Side-chain replacements in a nanobody against a YafQ family toxin

The target is a bacterial YafQ family toxin of a type II toxin-antitoxin system.

Target sequence: MLKPEFTGQFKKDYKRAVKRGCKPEKLEEVITLLCEEKPLPEKFRDHQLQNSRNYKGMRECHIEPDWLLIYRIEAERLVLELIRTGTHSDLF

Starting nanobody, numbered sequentially along the chain: QVQLQESGGGLVQAGGSLRLSCAASGSIFSTYAVTWYRQAPGKQREWVATMLRYGDNIYASSVEGRFTLSRDNAKNTVYLQMNSLKPEDTAVYYCNLYIRSRDYWGQGTQVTVSS

Folding the sequences together gives this model.
């Protein structure tokens, strides 16, 4: 089971999302699945970010249609690194 | 079946303190995020604080530094410690669980802060 790590920027992003009415449980459901290394259901549209200069080698999924999670798995450390969350406008 | 009950509200002078409780059946608070909201008369419900399953608790800017979340697993209870209370904190306070796309709310507890 991976250990989640929250960056300082991610914590700021998360606070902003919750203030906007995003439900914390929806994000934590996704984090739980990722920590258990289970495939995300198709509705989360999980994919690798190939063309992003800022997020190269990272993955993105959609907690909701306009609520994104950018993350990276560091397999050698057994860590789920939580990078950013928010709307597309927030992150790109 | 999830049932929530808030308690600990009351009348307090500005600068005072109250501790709110949110009790639920079973050990559900160790599994799910718990959120406090408040609603003053004629206003929209406002997010106050969230106890996350993962990571640190988070607080609205209006209460950060004054309010503190804690948990007692033996009593299946989450607490909201409210210090340095202001008249602007006057509201009905609700705890909330969001589980499998459903919101669960308590009936609320009134907090009144007099100047």
């Amino acid at each position: 089971m991976l250990k989640p790590e929250f960056t300082g920027q991610f914590k700021k992003d998360y606070k902003r999302a919750v203030k906007r009415g995003c439900k914390p449980e929806k994000l934590e459901e996704v984090i739980t699945l990722l920590c258990e290394e289970k495939p995300l259901p198709e509705k989360f549209r999980d994919h690798q970010l190939q063309n992003s200069r800022n997020y190269k080698g990272m993955r993105e999924c959609h907690i909701e249609p306009d609520w994104l999670l950018i993350y990276r798995i560091e397999a050698e450390r057994l860590v789920l690194e939580l990078i950013r969350t928010g709307t597309h406008s927030d992150l790109f | 079946q999830v049932q929530l009950q808030e308690s600990g509200g009351g009348l307090v002078q500005a600068g005072g303190s109250l501790r709110l409780s949110c009790a639920a059946s079973g050990s559900i608070f160790s599994t799910y995020a718990v959120t406090w909201y408040r609603q003053a008369p004629g206003k929209q419900r406002e997010w106050v604080a969230t106890m996350l399953r993962y990571g640190d608790n988070i607080y609205a800017s209006s209460v950060e530094g004054r309010f503190t979340l804690s948990r007692d697993n033996a009593k299946n209870t989450v607490y909201l410690q409210m210090n340095s209370l202001k008249p602007e904190d006057t509201a009905v306070y609700y705890c909330n669980l969001y589980i499998r796309s459903r919101d669960y709310w308590g009936q609320g507890t009134q907090v009144t802060v007099s100047s």

All structures and binding effects described here are computed, and none has been measured.

Design 1 makes two replacements in the nanobody's CDR2, Thr50→Leu and Leu52→Trp. Relative to the template, meaning the best design so far and here the starting sequence, it is predicted to bind worse. In the template, Thr50 rests against target Pro24, and Leu52 against target Tyr14 and Glu28. The variant has no reliable modelled pose. Both side chains grow, so crowding is plausible, but neither can be blamed individually.

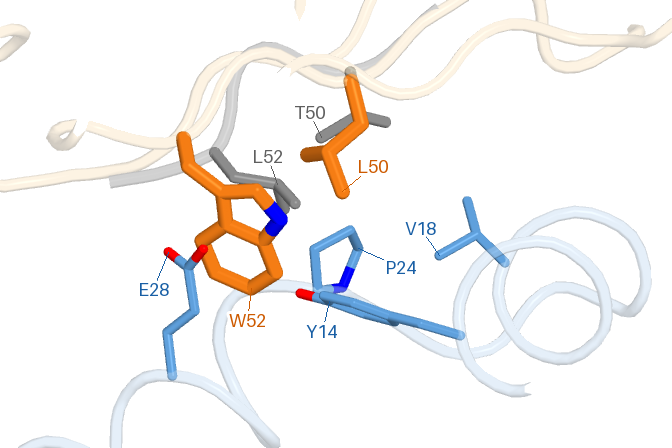
Thr50→Leu and Leu52→Trp laid onto the template's pose, with old side chains in gray, new ones in orange and target Tyr14, Val18, Pro24 and Glu28 in blue. The close-ups each come from a single predicted structure, whose polar contacts are dashed; a bond that most other predictions lack is treated as absent in the text.

Design 2 carries Ile58→Ala in CDR2. Predicted affinity stands below that of the template. Ile58 makes a hydrophobic contact with Val18 on a target helix. Alanine may be too short to keep it, although the variant cannot be placed with confidence.

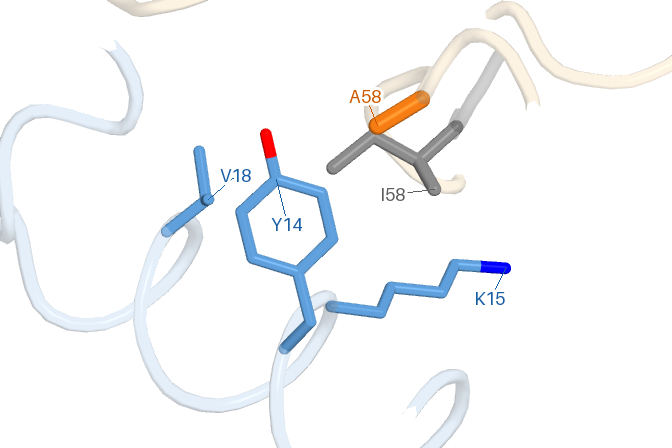
Ile58→Ala beside target Tyr14, Lys15 and Val18.

Design 3 changes the same position, Ile58→Phe, which weakens predicted binding. No dependable pose shows what becomes of the contact with target Val18. With a smaller and a larger residue both faring worse, the site seems to select for shape as well as hydrophobicity.

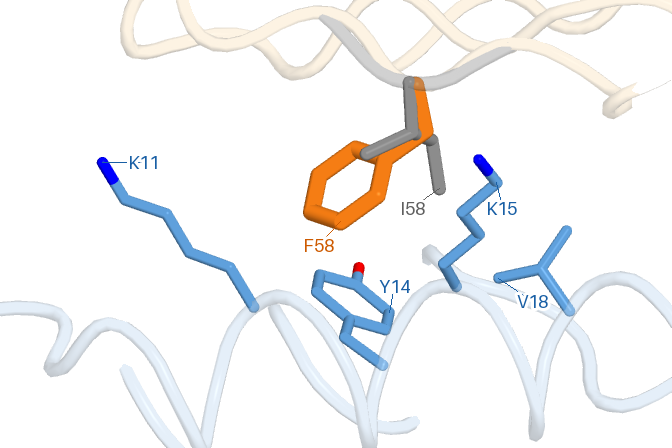
Ile58→Phe laid onto the template's pose, with target Lys11, Tyr14, Lys15 and Val18.

Design 4 incorporates Tyr32→Phe in CDR1, which is not expected to alter affinity appreciably. Tyr32 only grazes target Glu25, and phenylalanine makes no lasting contact, so the hydroxyl appears to contribute little. The starting sequence remains the template.

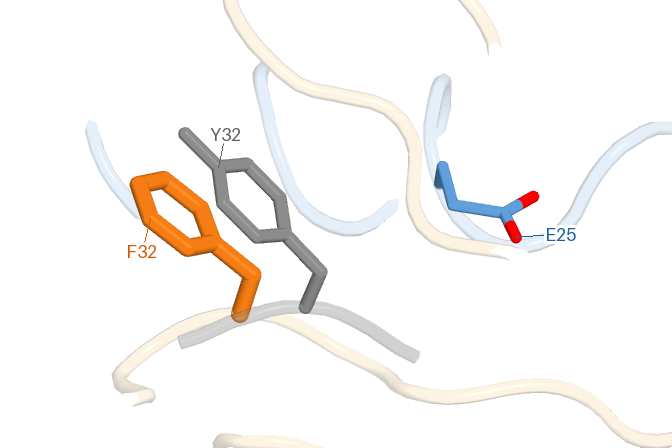
Tyr32→Phe near target Glu25.

Design 5 introduces Thr35→Phe in CDR1. Under this replacement, the interface is predicted to become stronger. Threonine hardly reaches target Pro24, whereas the phenyl ring lies against Pro24, Glu25 and Glu28 on a target helix. A proline ring and the methylene groups of glutamates offer nonpolar surface even in an acidic patch, which may explain the fit.

The pose also shifts. Binder Tyr37 gains a hydrogen bond to target Glu25, while target Tyr14 gains packing from binder Trp47 and a hydrogen bond from binder Thr50. In exchange, binder Leu52 leaves target Tyr14 and Glu28, and binder Arg53 loses its backbone hydrogen bond to that glutamate. Design 5 becomes the template.

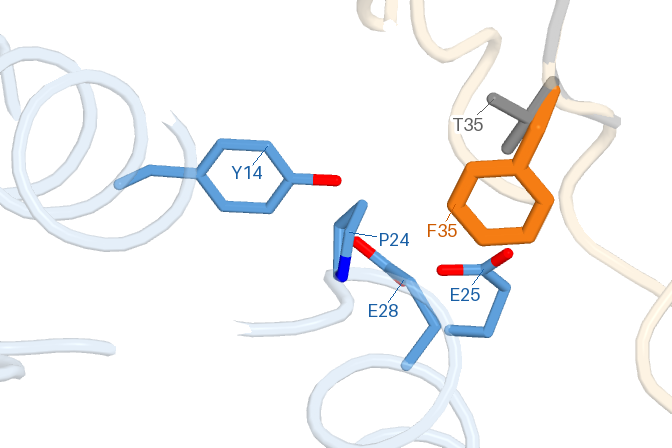
Thr35→Phe with the earlier binder laid onto the new pose, showing target Tyr14, Pro24, Glu25 and Glu28.

Design 6 carries Tyr54→Ile in CDR2, and predicted affinity holds about steady. Tyrosine lies against target Met1, Pro4 and Cys35, and isoleucine against target Lys3 and Pro4. Elsewhere, binder Asp56 loses contact with target Phe6, and binder Asp103 loses its salt bridge to target Lys23. The surface near the target's N-terminus seems to accept either side chain. Tyr54 stays.

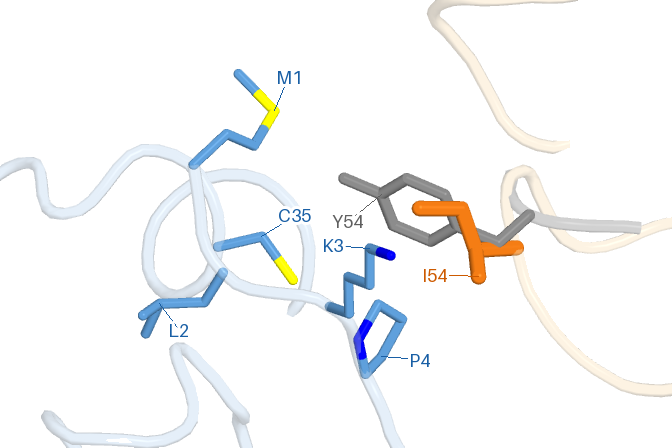
Tyr54→Ile among target Met1, Leu2, Lys3, Pro4 and Cys35.

Design 7 makes the CDR2 replacement Gly55→Leu. Relative to the template, it is predicted to bind worse. Gly55 has no stable contact with the target and the variant's pose is uncertain, so contacts do not explain the result. The loop may need a backbone conformation that glycine adopts more easily.

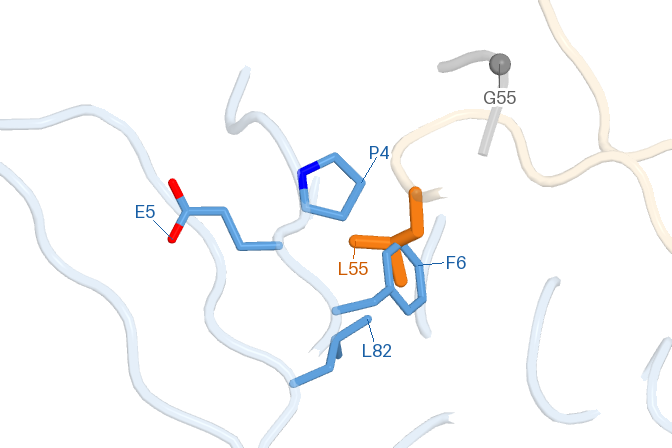
Gly55→Leu laid onto the template's pose, near target Pro4, Glu5, Phe6 and Leu82.

Design 8 carries Ser101→Asn in CDR3. Computed affinity stands roughly level with the template's. Both small polar residues merely brush target Glu29, as befits a peripheral position. The salt bridge from binder Asp103 to target Lys23 again disappears without evident cost. The replacement is not kept.

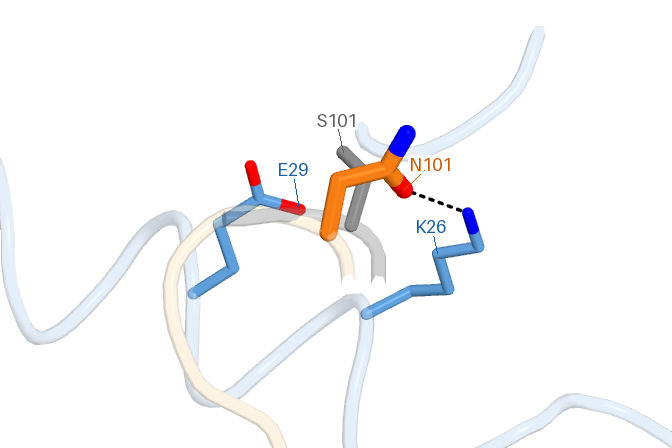
Ser101→Asn near target Lys26 and Glu29.

Design 9 combines Leu52→Tyr and Arg53→Glu in CDR2. The pair greatly weakens predicted binding. In the template, Leu52 now touches target Phe6 and Arg53 touches target Met1, but the variant has no trustworthy pose. Reversing the charge near target Glu28 and Glu36 could be repulsive, and the tyrosine hydroxyl could be hard to bury. This design cannot separate the two.

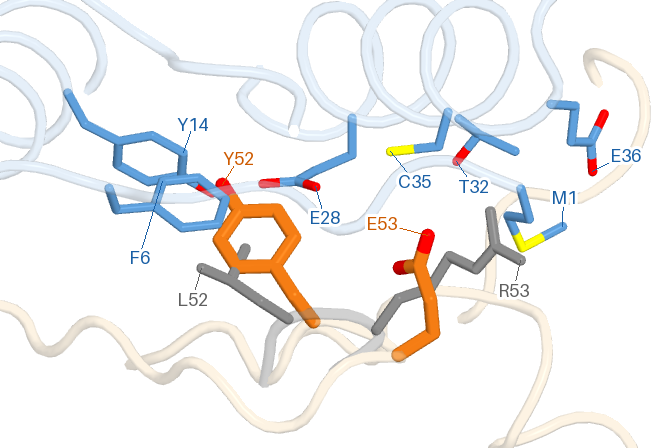
Leu52→Tyr and Arg53→Glu laid onto the template's pose, with target Met1, Phe6, Tyr14, Glu28 and Glu36.

Design 10 incorporates Phe35→Val in CDR1 and Ser101→His in CDR3, which together are expected to reduce affinity. The new contacts are uncertain. Phe35 covers target Pro24, Glu25 and Glu28, while Ser101 only skims target Glu29, so losing the ring is the likelier cause, though it is not isolated here.

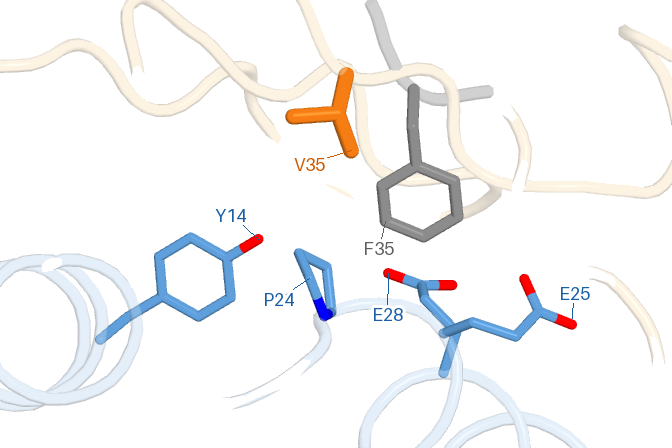
Phe35→Val beside target Tyr14, Pro24, Glu25 and Glu28.

Design 11 pairs Asp56→Asn in CDR2 with Arg100→Lys in CDR3. The modelled interface becomes neither clearly stronger nor weaker. Asn56 touches target Phe6 more lightly than aspartate does, Lys100 stays as marginal to target Glu29 as arginine, and binder Leu52 regains contact with target Glu28. These conservative changes seem tolerated together, and neither is carried forward.

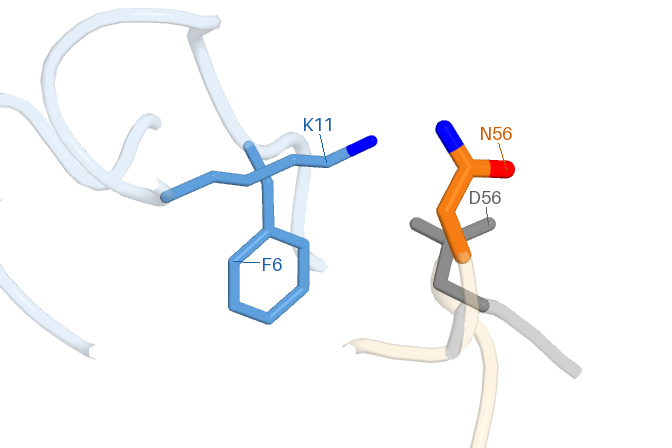
Asp56→Asn beside target Phe6 and Lys11.

Design 12 carries Ala33→Asn in CDR1, and predicted affinity goes down sharply. The alanine methyl sits directly against target Glu28. No reliable pose emerges for the variant, but a reasonable inference is that there is too little room for a larger, polar amide.

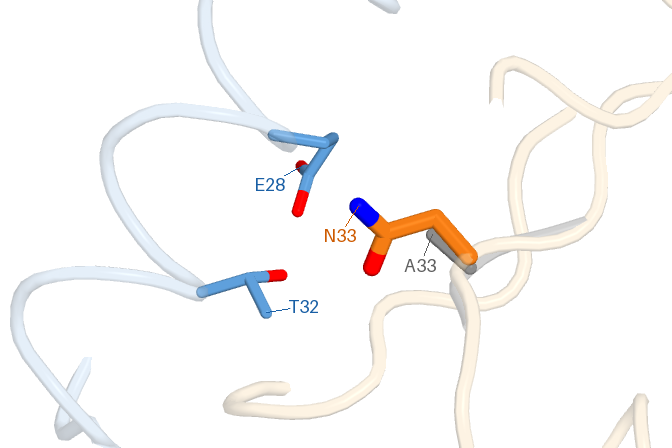
Ala33→Asn laid onto the template's pose, with target Glu28 and Thr32.

Design 13 combines Phe35→Met in CDR1 with Arg53→Asp in CDR2. Relative to the template, it is predicted to bind far worse. It gives up the ring on target Pro24, Glu25 and Glu28 and the arginine on target Met1, and its own placement is unresolved. As in design 9, an acid at binder position 53 may be repelled by the acidic helix, but the flexible methionine could also contribute.

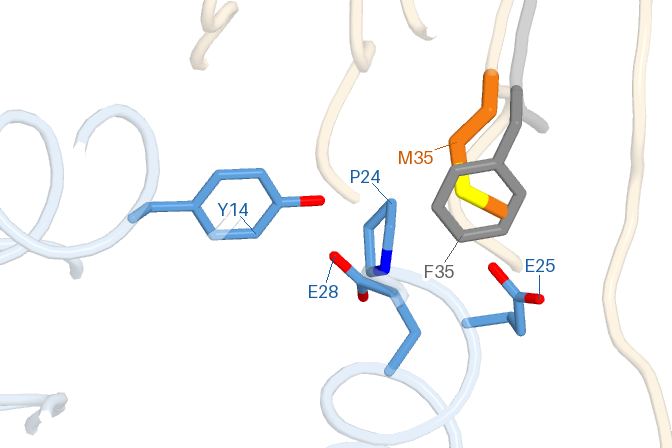
Phe35→Met beside target Tyr14, Pro24, Glu25 and Glu28.

Design 14 carries Phe35→Leu in CDR1 and Ile58→Phe in CDR2. Predicted affinity stands below that of the template. The pair alters both the ring over target Pro24 and the isoleucine that now lies against target Tyr14 and Lys15, and yields no dependable pose. Ile58→Phe is already unfavorable alone in design 3, so the leucine's own effect is unknown.

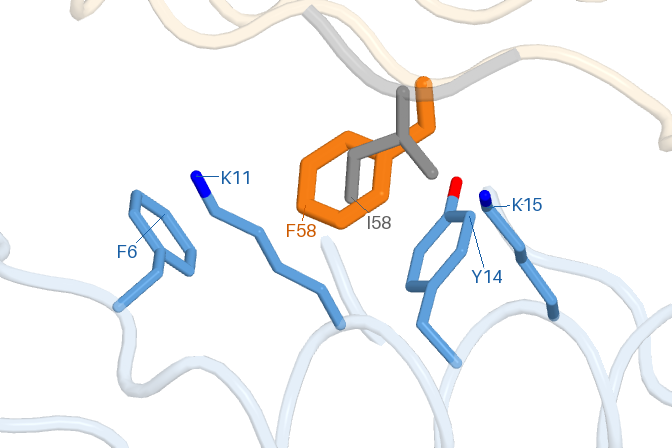
Ile58→Phe among target Phe6, Lys11, Tyr14 and Lys15.

Design 15 introduces Asp103→Gly in CDR3, which improves predicted binding. Asp103 forms a salt bridge with target Lys23 but also sits close to the like charge of target Glu25. Glycine makes no persistent contact, so relief of repulsion may outweigh the lost bridge, which already looks dispensable in designs 6 and 8. Binder Tyr54 picks up target Lys3, while binder Tyr37, Asp56 and Tyr98 lose their respective interactions with target Glu25, Phe6 and Lys26. This design, with Phe35 and Gly103, becomes the template.

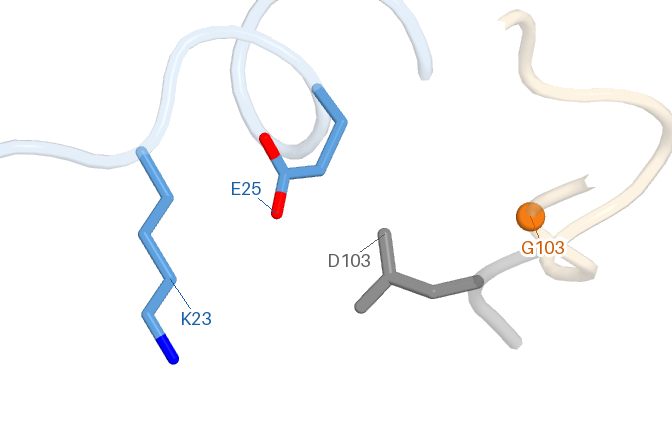
Asp103→Gly near target Lys23 and Glu25.

Design 16 incorporates Phe35→Tyr in CDR1, which is expected to leave affinity about the same. Phenylalanine contacts target Pro24 and Glu28 in this template, and tyrosine keeps only Pro24. An aromatic ring on the proline appears to be the useful feature, with no net benefit from the hydroxyl. Phe35 stays.

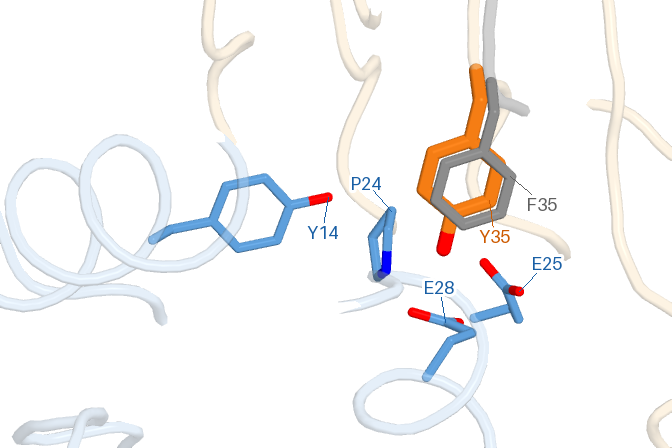
Phe35→Tyr beside target Tyr14, Pro24, Glu25 and Glu28.

Design 17 pairs Arg53→Val with Tyr54→Ile in CDR2. Under these replacements, the interface is predicted to become much weaker. In the template, Arg53 hydrogen-bonds to target Thr32 and Tyr54 rests on target Lys3 and Pro4. The variant cannot be placed reliably. Since Tyr54→Ile is about neutral in design 6, suspicion falls on valine, whose side chain cannot hydrogen-bond, although that comparison involves an earlier template.

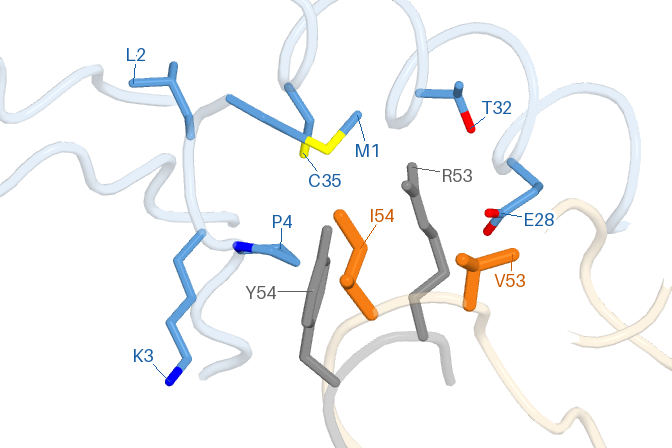
Arg53→Val and Tyr54→Ile with target Met1, Lys3, Pro4, Glu28, Thr32 and Cys35.

Design 18 carries Ile58→Trp in CDR2, and predicted affinity goes down steeply. Ile58 nestles against Lys11, Tyr14 and Lys15 on one face of a target helix. The variant's pose is uncertain, but the indole is probably too bulky. Alanine, phenylalanine and tryptophan all fall short, suggesting a site suited to a medium-sized, branched side chain.

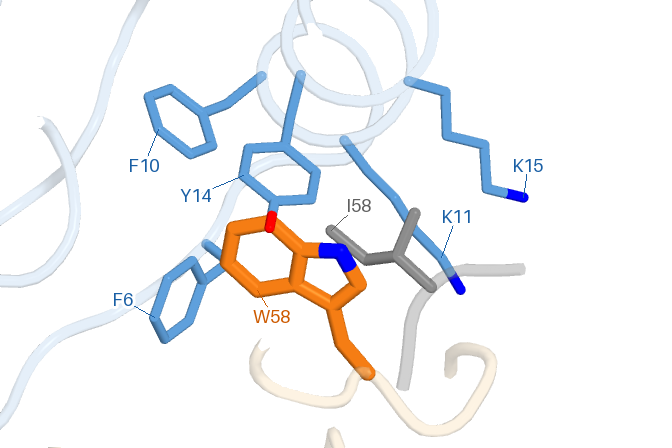
Ile58→Trp among target Phe6, Phe10, Lys11, Tyr14 and Lys15.

Design 19 combines Leu52→Phe in CDR2 with Arg100→Tyr in CDR3. Relative to the template, it is predicted to bind far better. Leu52 reaches only target Phe6, whereas Phe52 spans target Phe6, Tyr14, Glu28 and Ile31, a largely hydrophobic patch where a strand meets helices. Binder Arg53 regains its backbone hydrogen bond to target Glu28 and forms a salt bridge with target Glu36. Binder Tyr54 trades target Lys3 for Met1, and binder Ser101 loses a hydrogen bond to target Glu29. Neither residue at binder position 100 holds a steady contact, so Phe52 is the more plausible source of the gain, but no design isolates it. Both replacements are kept.

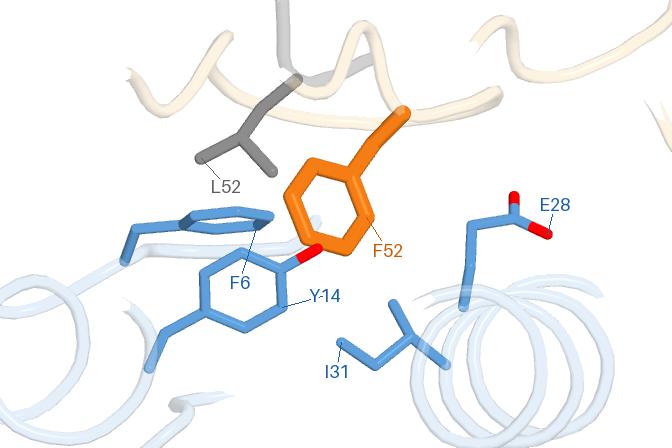
Leu52→Phe among target Phe6, Tyr14, Glu28 and Ile31.

Design 19 is the best overall. It carries Thr35→Phe, Leu52→Phe, Arg100→Tyr and Asp103→Gly, has a confidently modelled interface, and is predicted to bind far better than the starting nanobody.

Final sequence: QVQLQESGGGLVQAGGSLRLSCAASGSIFSTYAVFWYRQAPGKQREWVATMFRYGDNIYASSVEGRFTLSRDNAKNTVYLQMNSLKPEDTAVYYCNLYIYSRGYWGQGTQVTVSS

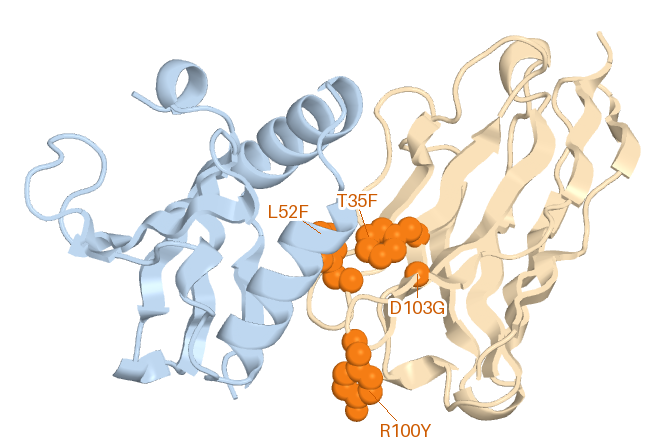
The final complex, with the target in pale blue, the binder in pale orange and side chains that differ from the start as orange spheres.

The predictions favor a binder that engages this target mainly through CDR2, supported by CDR1 and the framework. They favor an aromatic ring, phenylalanine or tyrosine, at binder position 35 over target Pro24. They also favor phenylalanine at 52, tested only alongside Tyr100, against target Phe6, Tyr14, Glu28 and Ile31. Binder position 58 does best with isoleucine against the helix bearing target Tyr14, and position 53 with arginine facing target Glu36. Positions 33 and 55 appear best left small, as alanine and glycine.

Around this core in the final model, binder Thr50 and Tyr54 hydrogen-bond to target Tyr14 and Glu36 respectively, and framework Trp47 covers target Tyr14, Lys15 and Val18. Binder Asp56 and Glu64 pair with target Lys11 and Lys15, and binder Tyr98 leans on target Glu25. Acidic side chains thus seem at home facing the target's lysine-rich helix, but less so near its glutamate-rich one, where glycine does better than aspartate at 103.

The predictions argue against alanine or bulky aromatics at binder position 58, asparagine at 33 and leucine at 55. With less certainty, because the evidence comes from paired replacements, they also argue against acids or valine at 53, aliphatic residues in place of the ring at 35, leucine at 50, and tyrosine or tryptophan at 52.